Biochemist: The target is an ANTAR domain-containing protein from Actinomycetes.

Target sequence: MTVLLDDAVTSALSHIRTGSPEHVREDLREALTSTGPVPREAIAYVEAADEHLAYGEVMEARMLLTVAHRLLAPSPLQPAAVQPAVVLPTQVSPPTTPIRV

Starting nanobody: QVKLQESGGGLVQPGESLTLSCAVSVRISASWITGWYRQAPGKQREMVASIFSRSLINYLDSVKGRFTVSRDNTKNTVKLQMNSLKPEDTAIYYCNANNPLPGIRADYWGQGTQVTVSS

Co-folded model of the target and the binder:
Amino acid sequence: MTVLLDDAVTSALSHIRTGSPEHVREDLREALTSTGPVPREAIAYVEAADEHLAYGEVMEARMLLTVAHRLLAPSPLQPAAVQPAVVLPTQVSPPTTPIRV
Amino acid sequence: QVKLQESGGGLVQPGESLTLSCAVSVRISASWITGWYRQAPGKQREMVASIFSRSLINYLDSVKGRFTVSRDNTKNTVKLQMNSLKPEDTAIYYCNANNPLPGIRADYWGQGTQVTVSS
């Protein structure tokens, strides 16, 4: 059975707190292998969520799947917060301690 | 707190290779975005390579095909294999790890390691 990635993410978000993590992971992995053209960032967030589920880290997985869900939405507007943080250099080296508290 | 320690820099001839390594003091979970930046004297710092999950790996155009970023979550290390080095690659190379997730939101930098490719 082919499962669209958006459908799999939506289902995972519905079941992640009450369902079996193994079934959620299986569904996500199946959708990843059969997915059509979706943003590469959405794929990365689903993969990261799957890894967190392997460690029982449900809160992190929910947060990552929420980002993936937004990236898969057909809306023409996307929040800036869903953009990857690695696009541009911002700093050379952060200080080890703040000067002021 | 999270600490990053780079190693593997040095002085090499054009065409040679170096492997940079970055030890991270905590487990690098899948939600961490890790990578390498560089800054040459008088120039702006630029992203060289970044890795997020298995599917999102990005490179600066001028290093594609020559540099490879990887990470080993079991050893908490991020590596940059630099092949076919050119004088233009001379810079201080910095390791970066960041986590954009709400409630975590972290951005850590190493102190840098010098790479010098003689002309």

Structural biologist: All structures and effects on binding here are computed predictions, not measurements.

Biochemist: Numbering each chain sequentially, the first round is F52Q. What happens?

Structural biologist: The binder's Phe52, in CDR2, rests against Ala44, Tyr45 and Ala48 on a target helix. With glutamine, predicted affinity is far lower, and no reliable pose emerges. A polar amide probably suits this hydrophobic patch poorly.

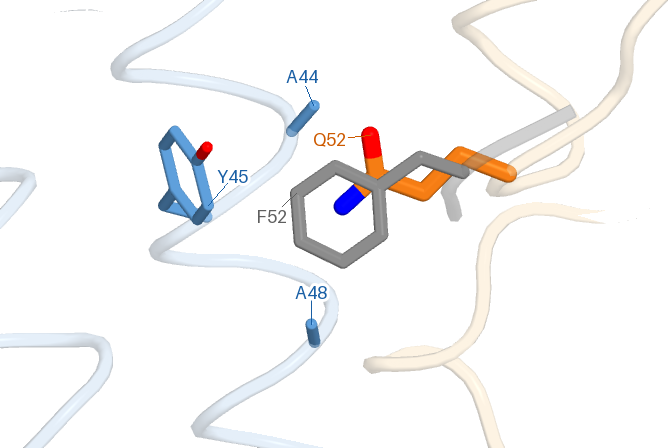
F52Q beside target Ala44, Tyr45 and Ala48, with the old side chain gray, the new one orange and target residues blue. Only one of the repeated predictions is pictured each time, with dashes for its possible hydrogen bonds; the description keeps to bonds found in a majority of the models.

Biochemist: And F52S?

Structural biologist: This removes the same ring from the same patch, and it scores far below the starting design. The binder cannot be placed with confidence, perhaps because serine is both small and polar.

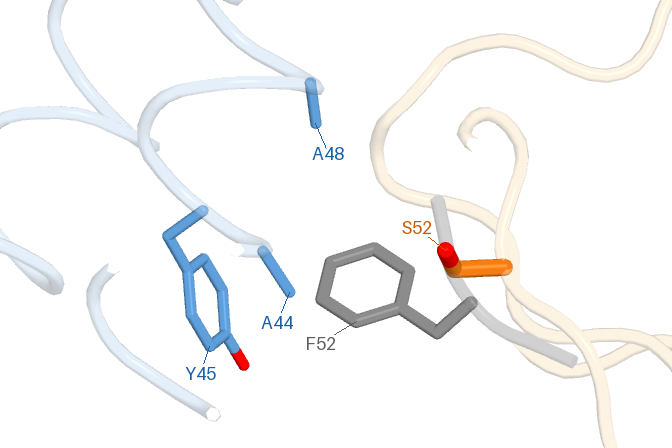
F52S laid onto the earlier pose, with target Ala44, Tyr45 and Ala48.

Biochemist: What about I33L+F52V+R54T?

Structural biologist: Unlike Phe52, the binder's Ile33 has no steady partner, and its Arg54 only grazes target Glu47. The combination is predicted to bind far worse. It has no dependable pose, and this round cannot separate the three effects.

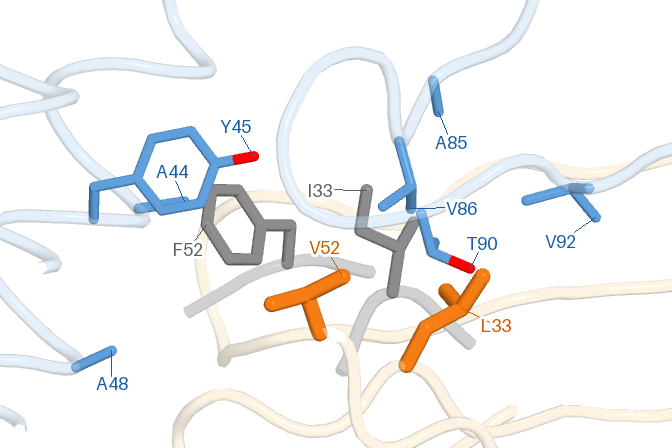
F52V and I33L, with target residues including Ala44, Tyr45, Ala48 and Val86.

Biochemist: How does S50I fare?

Structural biologist: The binder's Ser50, in CDR2, makes no lasting target contact. Isoleucine scores far below the start and leaves the pose uncertain. Contacts don't explain this, though a branched side chain might crowd its neighbours.

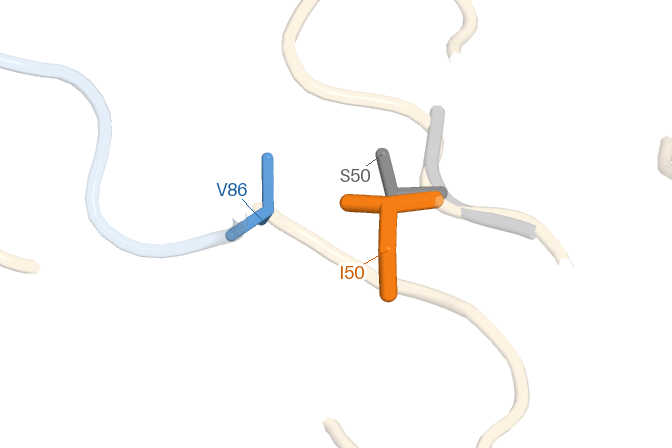
S50I laid onto the earlier pose, near target Val86.

Biochemist: And F52V alone?

Structural biologist: Again the ring facing target Ala44, Tyr45 and Ala48 goes. Predicted affinity is far lower, with no trustworthy pose. Valine is nonpolar, so the patch seems to need phenylalanine's size or flat shape as well.

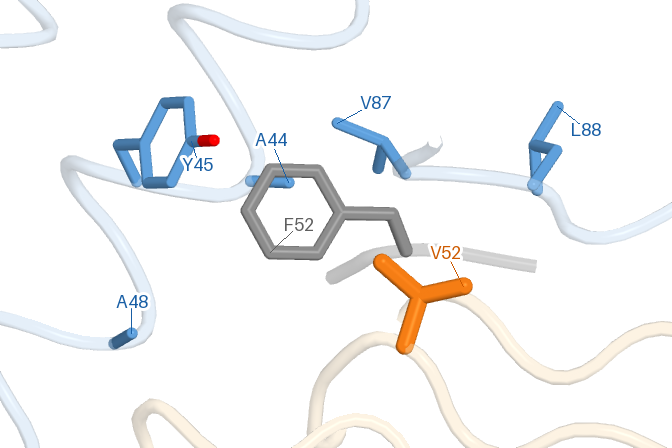
F52V with target Ala44, Tyr45, Ala48, Val87 and Leu88.

Biochemist: What does P100L do?

Structural biologist: The binder's Pro100, in CDR3, has no stable contact with the target. Leucine is predicted to bind better, making this the incumbent, the design that edits now build on. It meets target Val86 and the pose shifts. Binder Ile33 and Tyr37 reach target Leu88, and Tyr37 hydrogen-bonds to the backbone of target Pro89, while binder Ser31 loses a hydrogen bond to target His52. Leucine may help recruit this nonpolar target loop, and removing proline may also free CDR3.

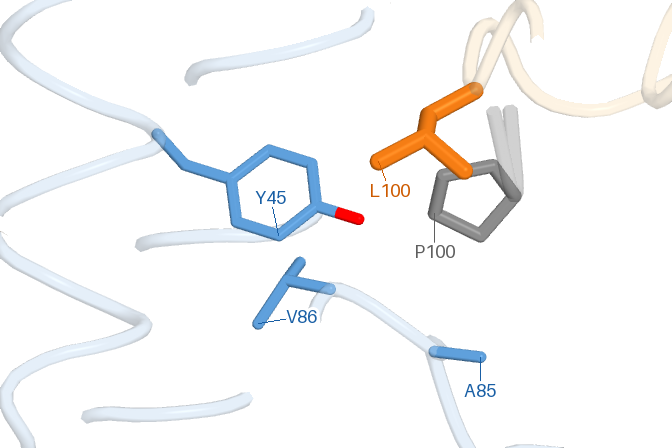
P100L with target Tyr45, Ala85 and Val86.

Biochemist: How about N96W?

Structural biologist: The binder's Asn96, in CDR3, just brushes target Leu88. Predicted affinity is about unchanged, so the incumbent stays. Tryptophan lies against target Leu88 and Pro89, but binder Arg45 and Met47 lose backbone hydrogen bonds to target Val92 and Thr90. Gains and losses plausibly cancel.

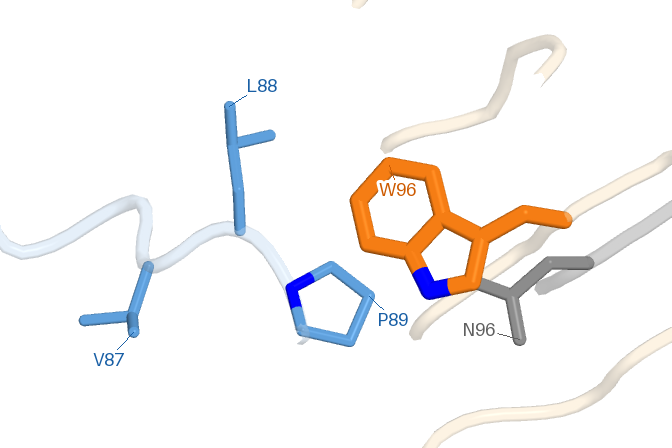
N96W with target Val87, Leu88 and Pro89.

Biochemist: What comes of R27I+S53R+N96K?

Structural biologist: Binder Arg27, in CDR1, forms a salt bridge with target Glu57. Binder Ser53 touches target Ala44 and hydrogen-bonds to Glu47, while binder Asn96 skims target Leu88. This set scores far below the incumbent, without a convincing pose. Removing the salt bridge or forcing arginine against the helix could be responsible, but neither is isolated.

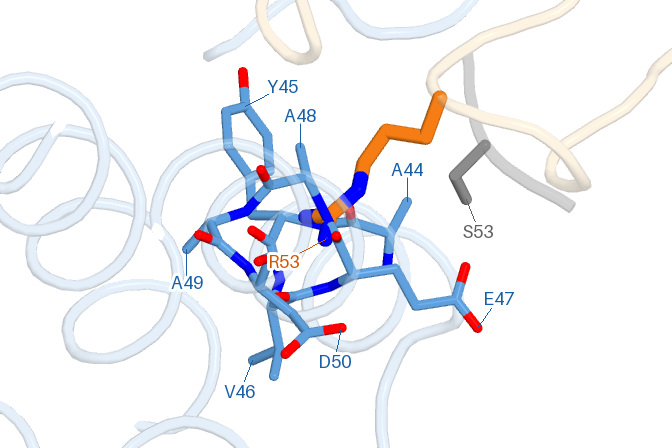
S53R laid onto the earlier pose, along target Ala44 through Asp50.

Biochemist: And S31Y+R54Y+P102V?

Structural biologist: Binder Ser31 touches target Leu64 and hydrogen-bonds through its backbone to target His52. Binder Arg54 now forms a salt bridge with target Glu47, and binder Pro102 meets target Met63. The variant is predicted to bind far worse, and its placement is unresolved. Tyrosine may be too bulky at 31, though any of the three could contribute.

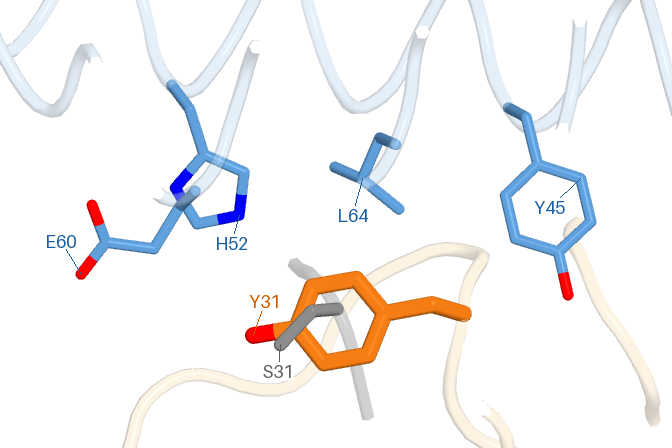
S31Y with target Tyr45, His52, Glu60 and Leu64.

Biochemist: What does F52Q do with Leu100 in the binder?

Structural biologist: Here Phe52 touches target Val86 as well as the helix patch. Predicted affinity is again far lower, with no reliable pose. The added loop contacts apparently cannot replace the ring.

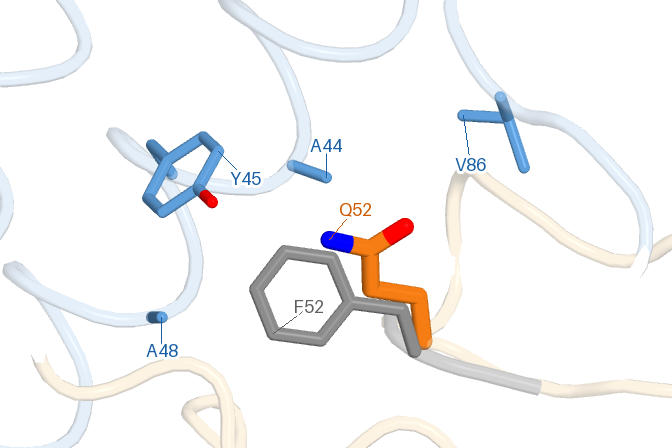
F52Q with target Ala44, Tyr45, Ala48 and Val86.

Biochemist: How does S55D turn out?

Structural biologist: The binder's Ser55, in CDR2, hydrogen-bonds to target Glu47, and its backbone bonds to both that residue and target Arg40. Aspartate scores below the incumbent. It keeps the Arg40 bond but puts a negative charge beside Glu47, so repulsion is the likely cause. The pose shifts, and hydrogen bonds to the target loop disappear too.

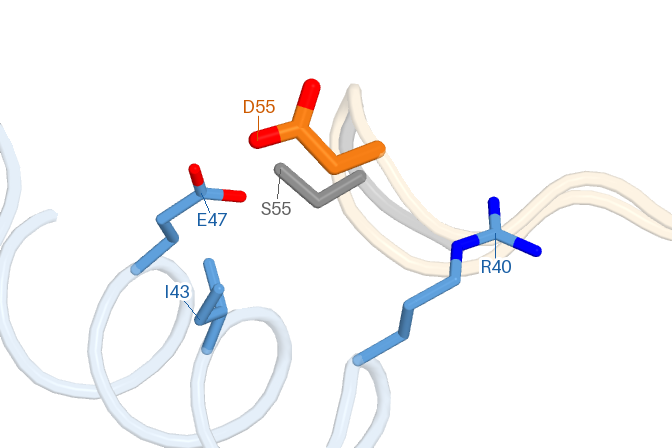
S55D with target Arg40, Ile43 and Glu47.

Biochemist: And S50A?

Structural biologist: In the incumbent, Ser50 sits against target Leu88. Alanine is predicted to bind worse. It keeps that contact, but binder Tyr37 parts from Leu88 and binder Arg45 from target Val92. Given the earlier isoleucine result, serine's small, polar side chain may support the local structure.

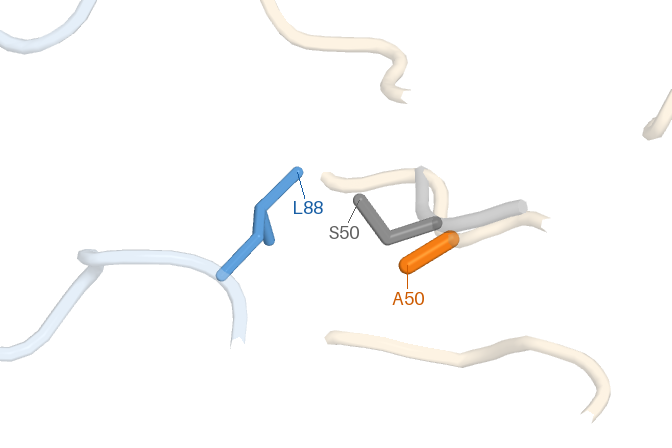
S50A beside target Leu88.

Biochemist: What about A30Y?

Structural biologist: The binder's Ala30, in CDR1, nestles against target Ala48 and Glu51. Predicted affinity is far lower with tyrosine. It touches the same residues, but binder Ser31 loses its backbone bond to target His52, which bonds to binder Ser29 instead. The ring probably disturbs CDR1's close fit.

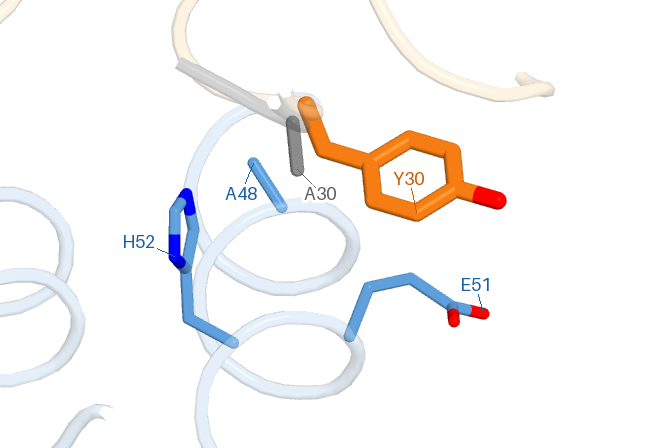
A30Y with target Ala48, Glu51 and His52.

Biochemist: And S53A?

Structural biologist: The binder's Ser53, in CDR2, contacts target Ala44 and Glu47, hydrogen-bonding to the latter. Alanine scores above the incumbent and is carried forward. It keeps only the Ala44 contact, while the backbone of binder Arg54 now bonds to Glu47, and binder Asn58 replaces Ser55 in bonding to target Arg40. The hydroxyl seems dispensable, perhaps because Glu47 finds another partner and a methyl suits Ala44.

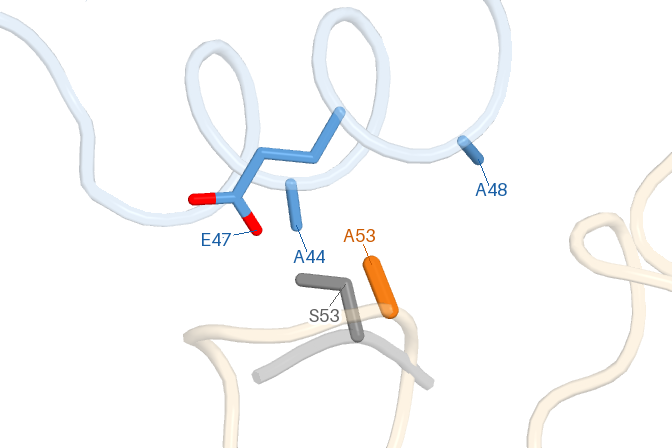
S53A with target Ala44, Glu47 and Ala48.

Biochemist: How does R54T+S55G+L100Y do?

Structural biologist: Binder Arg54 and Ser55 both hydrogen-bond to target Glu47, and binder Leu100 now leans on target Tyr45. The trio is predicted to bind far worse, and no pose is dependable. Glycine removes a bonding hydroxyl and may loosen CDR2, but the other substitutions could matter as much.

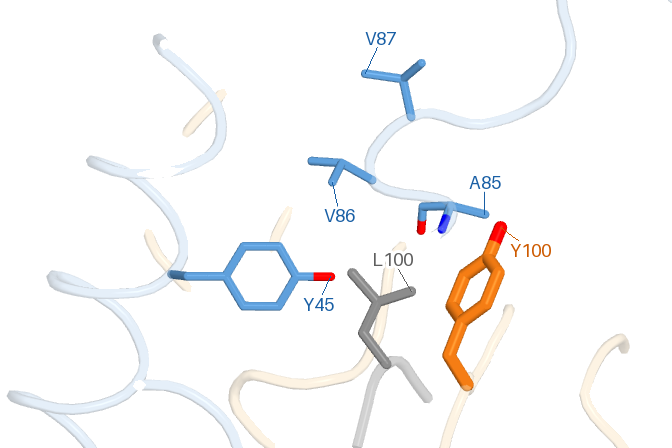
L100Y laid onto the earlier pose, with target Tyr45, Ala85, Val86 and Val87.

Biochemist: What about I33F+R54Y+N58E?

Structural biologist: Binder Ile33 touches target Leu88, while the binder's Arg54 backbone and Asn58 hydrogen-bond to target Glu47 and Arg40, respectively. The result scores far below the incumbent. Phe33 still meets Leu88, Tyr54 adds a hydrogen bond to target Glu51, and Glu58 forms a salt bridge with Arg40. However, the pose shifts, and binder Tyr37 loses its hold on target Pro89 and Val92. That rearrangement may outweigh the attractive new pairs, though no single substitution can be blamed.

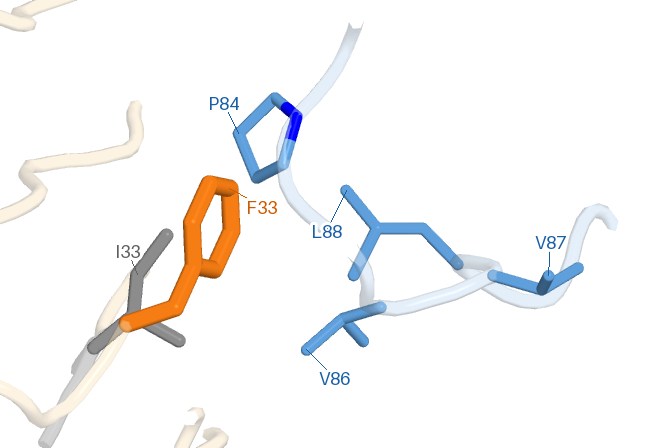
I33F with target Pro84, Val86, Val87 and Leu88.

Biochemist: And A30G+S31A+P102G?

Structural biologist: Binder Ala30 touches target Ala48 and Glu51, binder Ser31 engages target His52 and Leu64, and binder Pro102 rests on target Met63 and Val67. Predicted affinity is higher, so this becomes the incumbent. In a shifted pose, the Gly30 backbone hydrogen-bonds to Glu51, Ala31 keeps the His52 backbone bond and Leu64 contact, and Gly102 has no steady partner. Binder Arg27 gains target Tyr55, although some target loop contacts go. Smaller side chains may let CDR1 settle against the helix, but the credit belongs to the set.

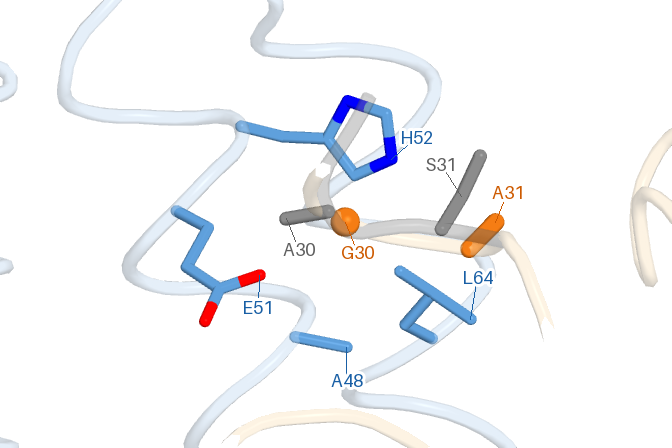
S31A and A30G with target Ala48, Glu51, His52 and Leu64.

Biochemist: What does I104L do?

Structural biologist: The binder's Ile104, in CDR3, lacks a consistent target contact. Leucine scores about level with the incumbent and is not kept. It only grazes target Val101, suggesting a peripheral position.

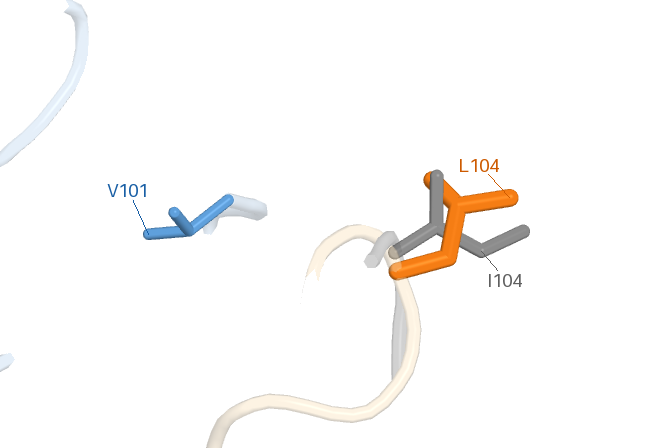
I104L near target Val101.

Biochemist: Which design is best overall?

Structural biologist: The one carrying A30G+S31A+S53A+P100L+P102G. It is predicted to bind far better than the start, with a confidently modelled interface.

Its sequence: QVKLQESGGGLVQPGESLTLSCAVSVRISGAWITGWYRQAPGKQREMVASIFARSLINYLDSVKGRFTVSRDNTKNTVKLQMNSLKPEDTAIYYCNANNLLGGIRADYWGQGTQVTVSS

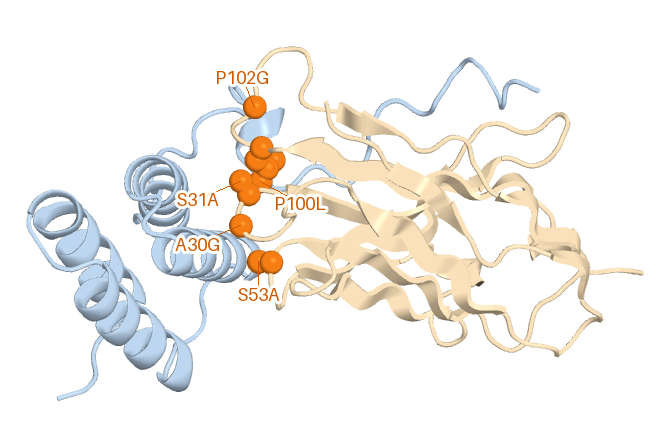
The whole final complex, with the target pale blue, the binder pale orange and side chains that differ from the start as orange spheres.

Biochemist: What does this target want from a binder?

Structural biologist: The predictions favor a close fit along the target helix, built around binder Phe52 on target Ala44, Tyr45 and Ala48. They favor small binder residues nearby: alanine at 53, and glycine at 30 with alanine at 31, a pair supported only together with Gly102. In CDR3, Leu100 covers target Tyr45 and binder Leu101 meets target Met63 and Leu64.

Around that core, the target's acidic residues take hydrogen-bond donors or positive charges. Binder Arg54 and Ser55 pair with Glu47, binder Arg71 with Glu51, and binder Arg27 with Glu57, though of these only Ser55 is varied alone.

The predictions disfavor smaller or polar replacements for binder Phe52, bulk at 30, negative charge at 55, and alanine or isoleucine in place of Ser50. They also suggest that new contacts are worth little when they displace existing ones.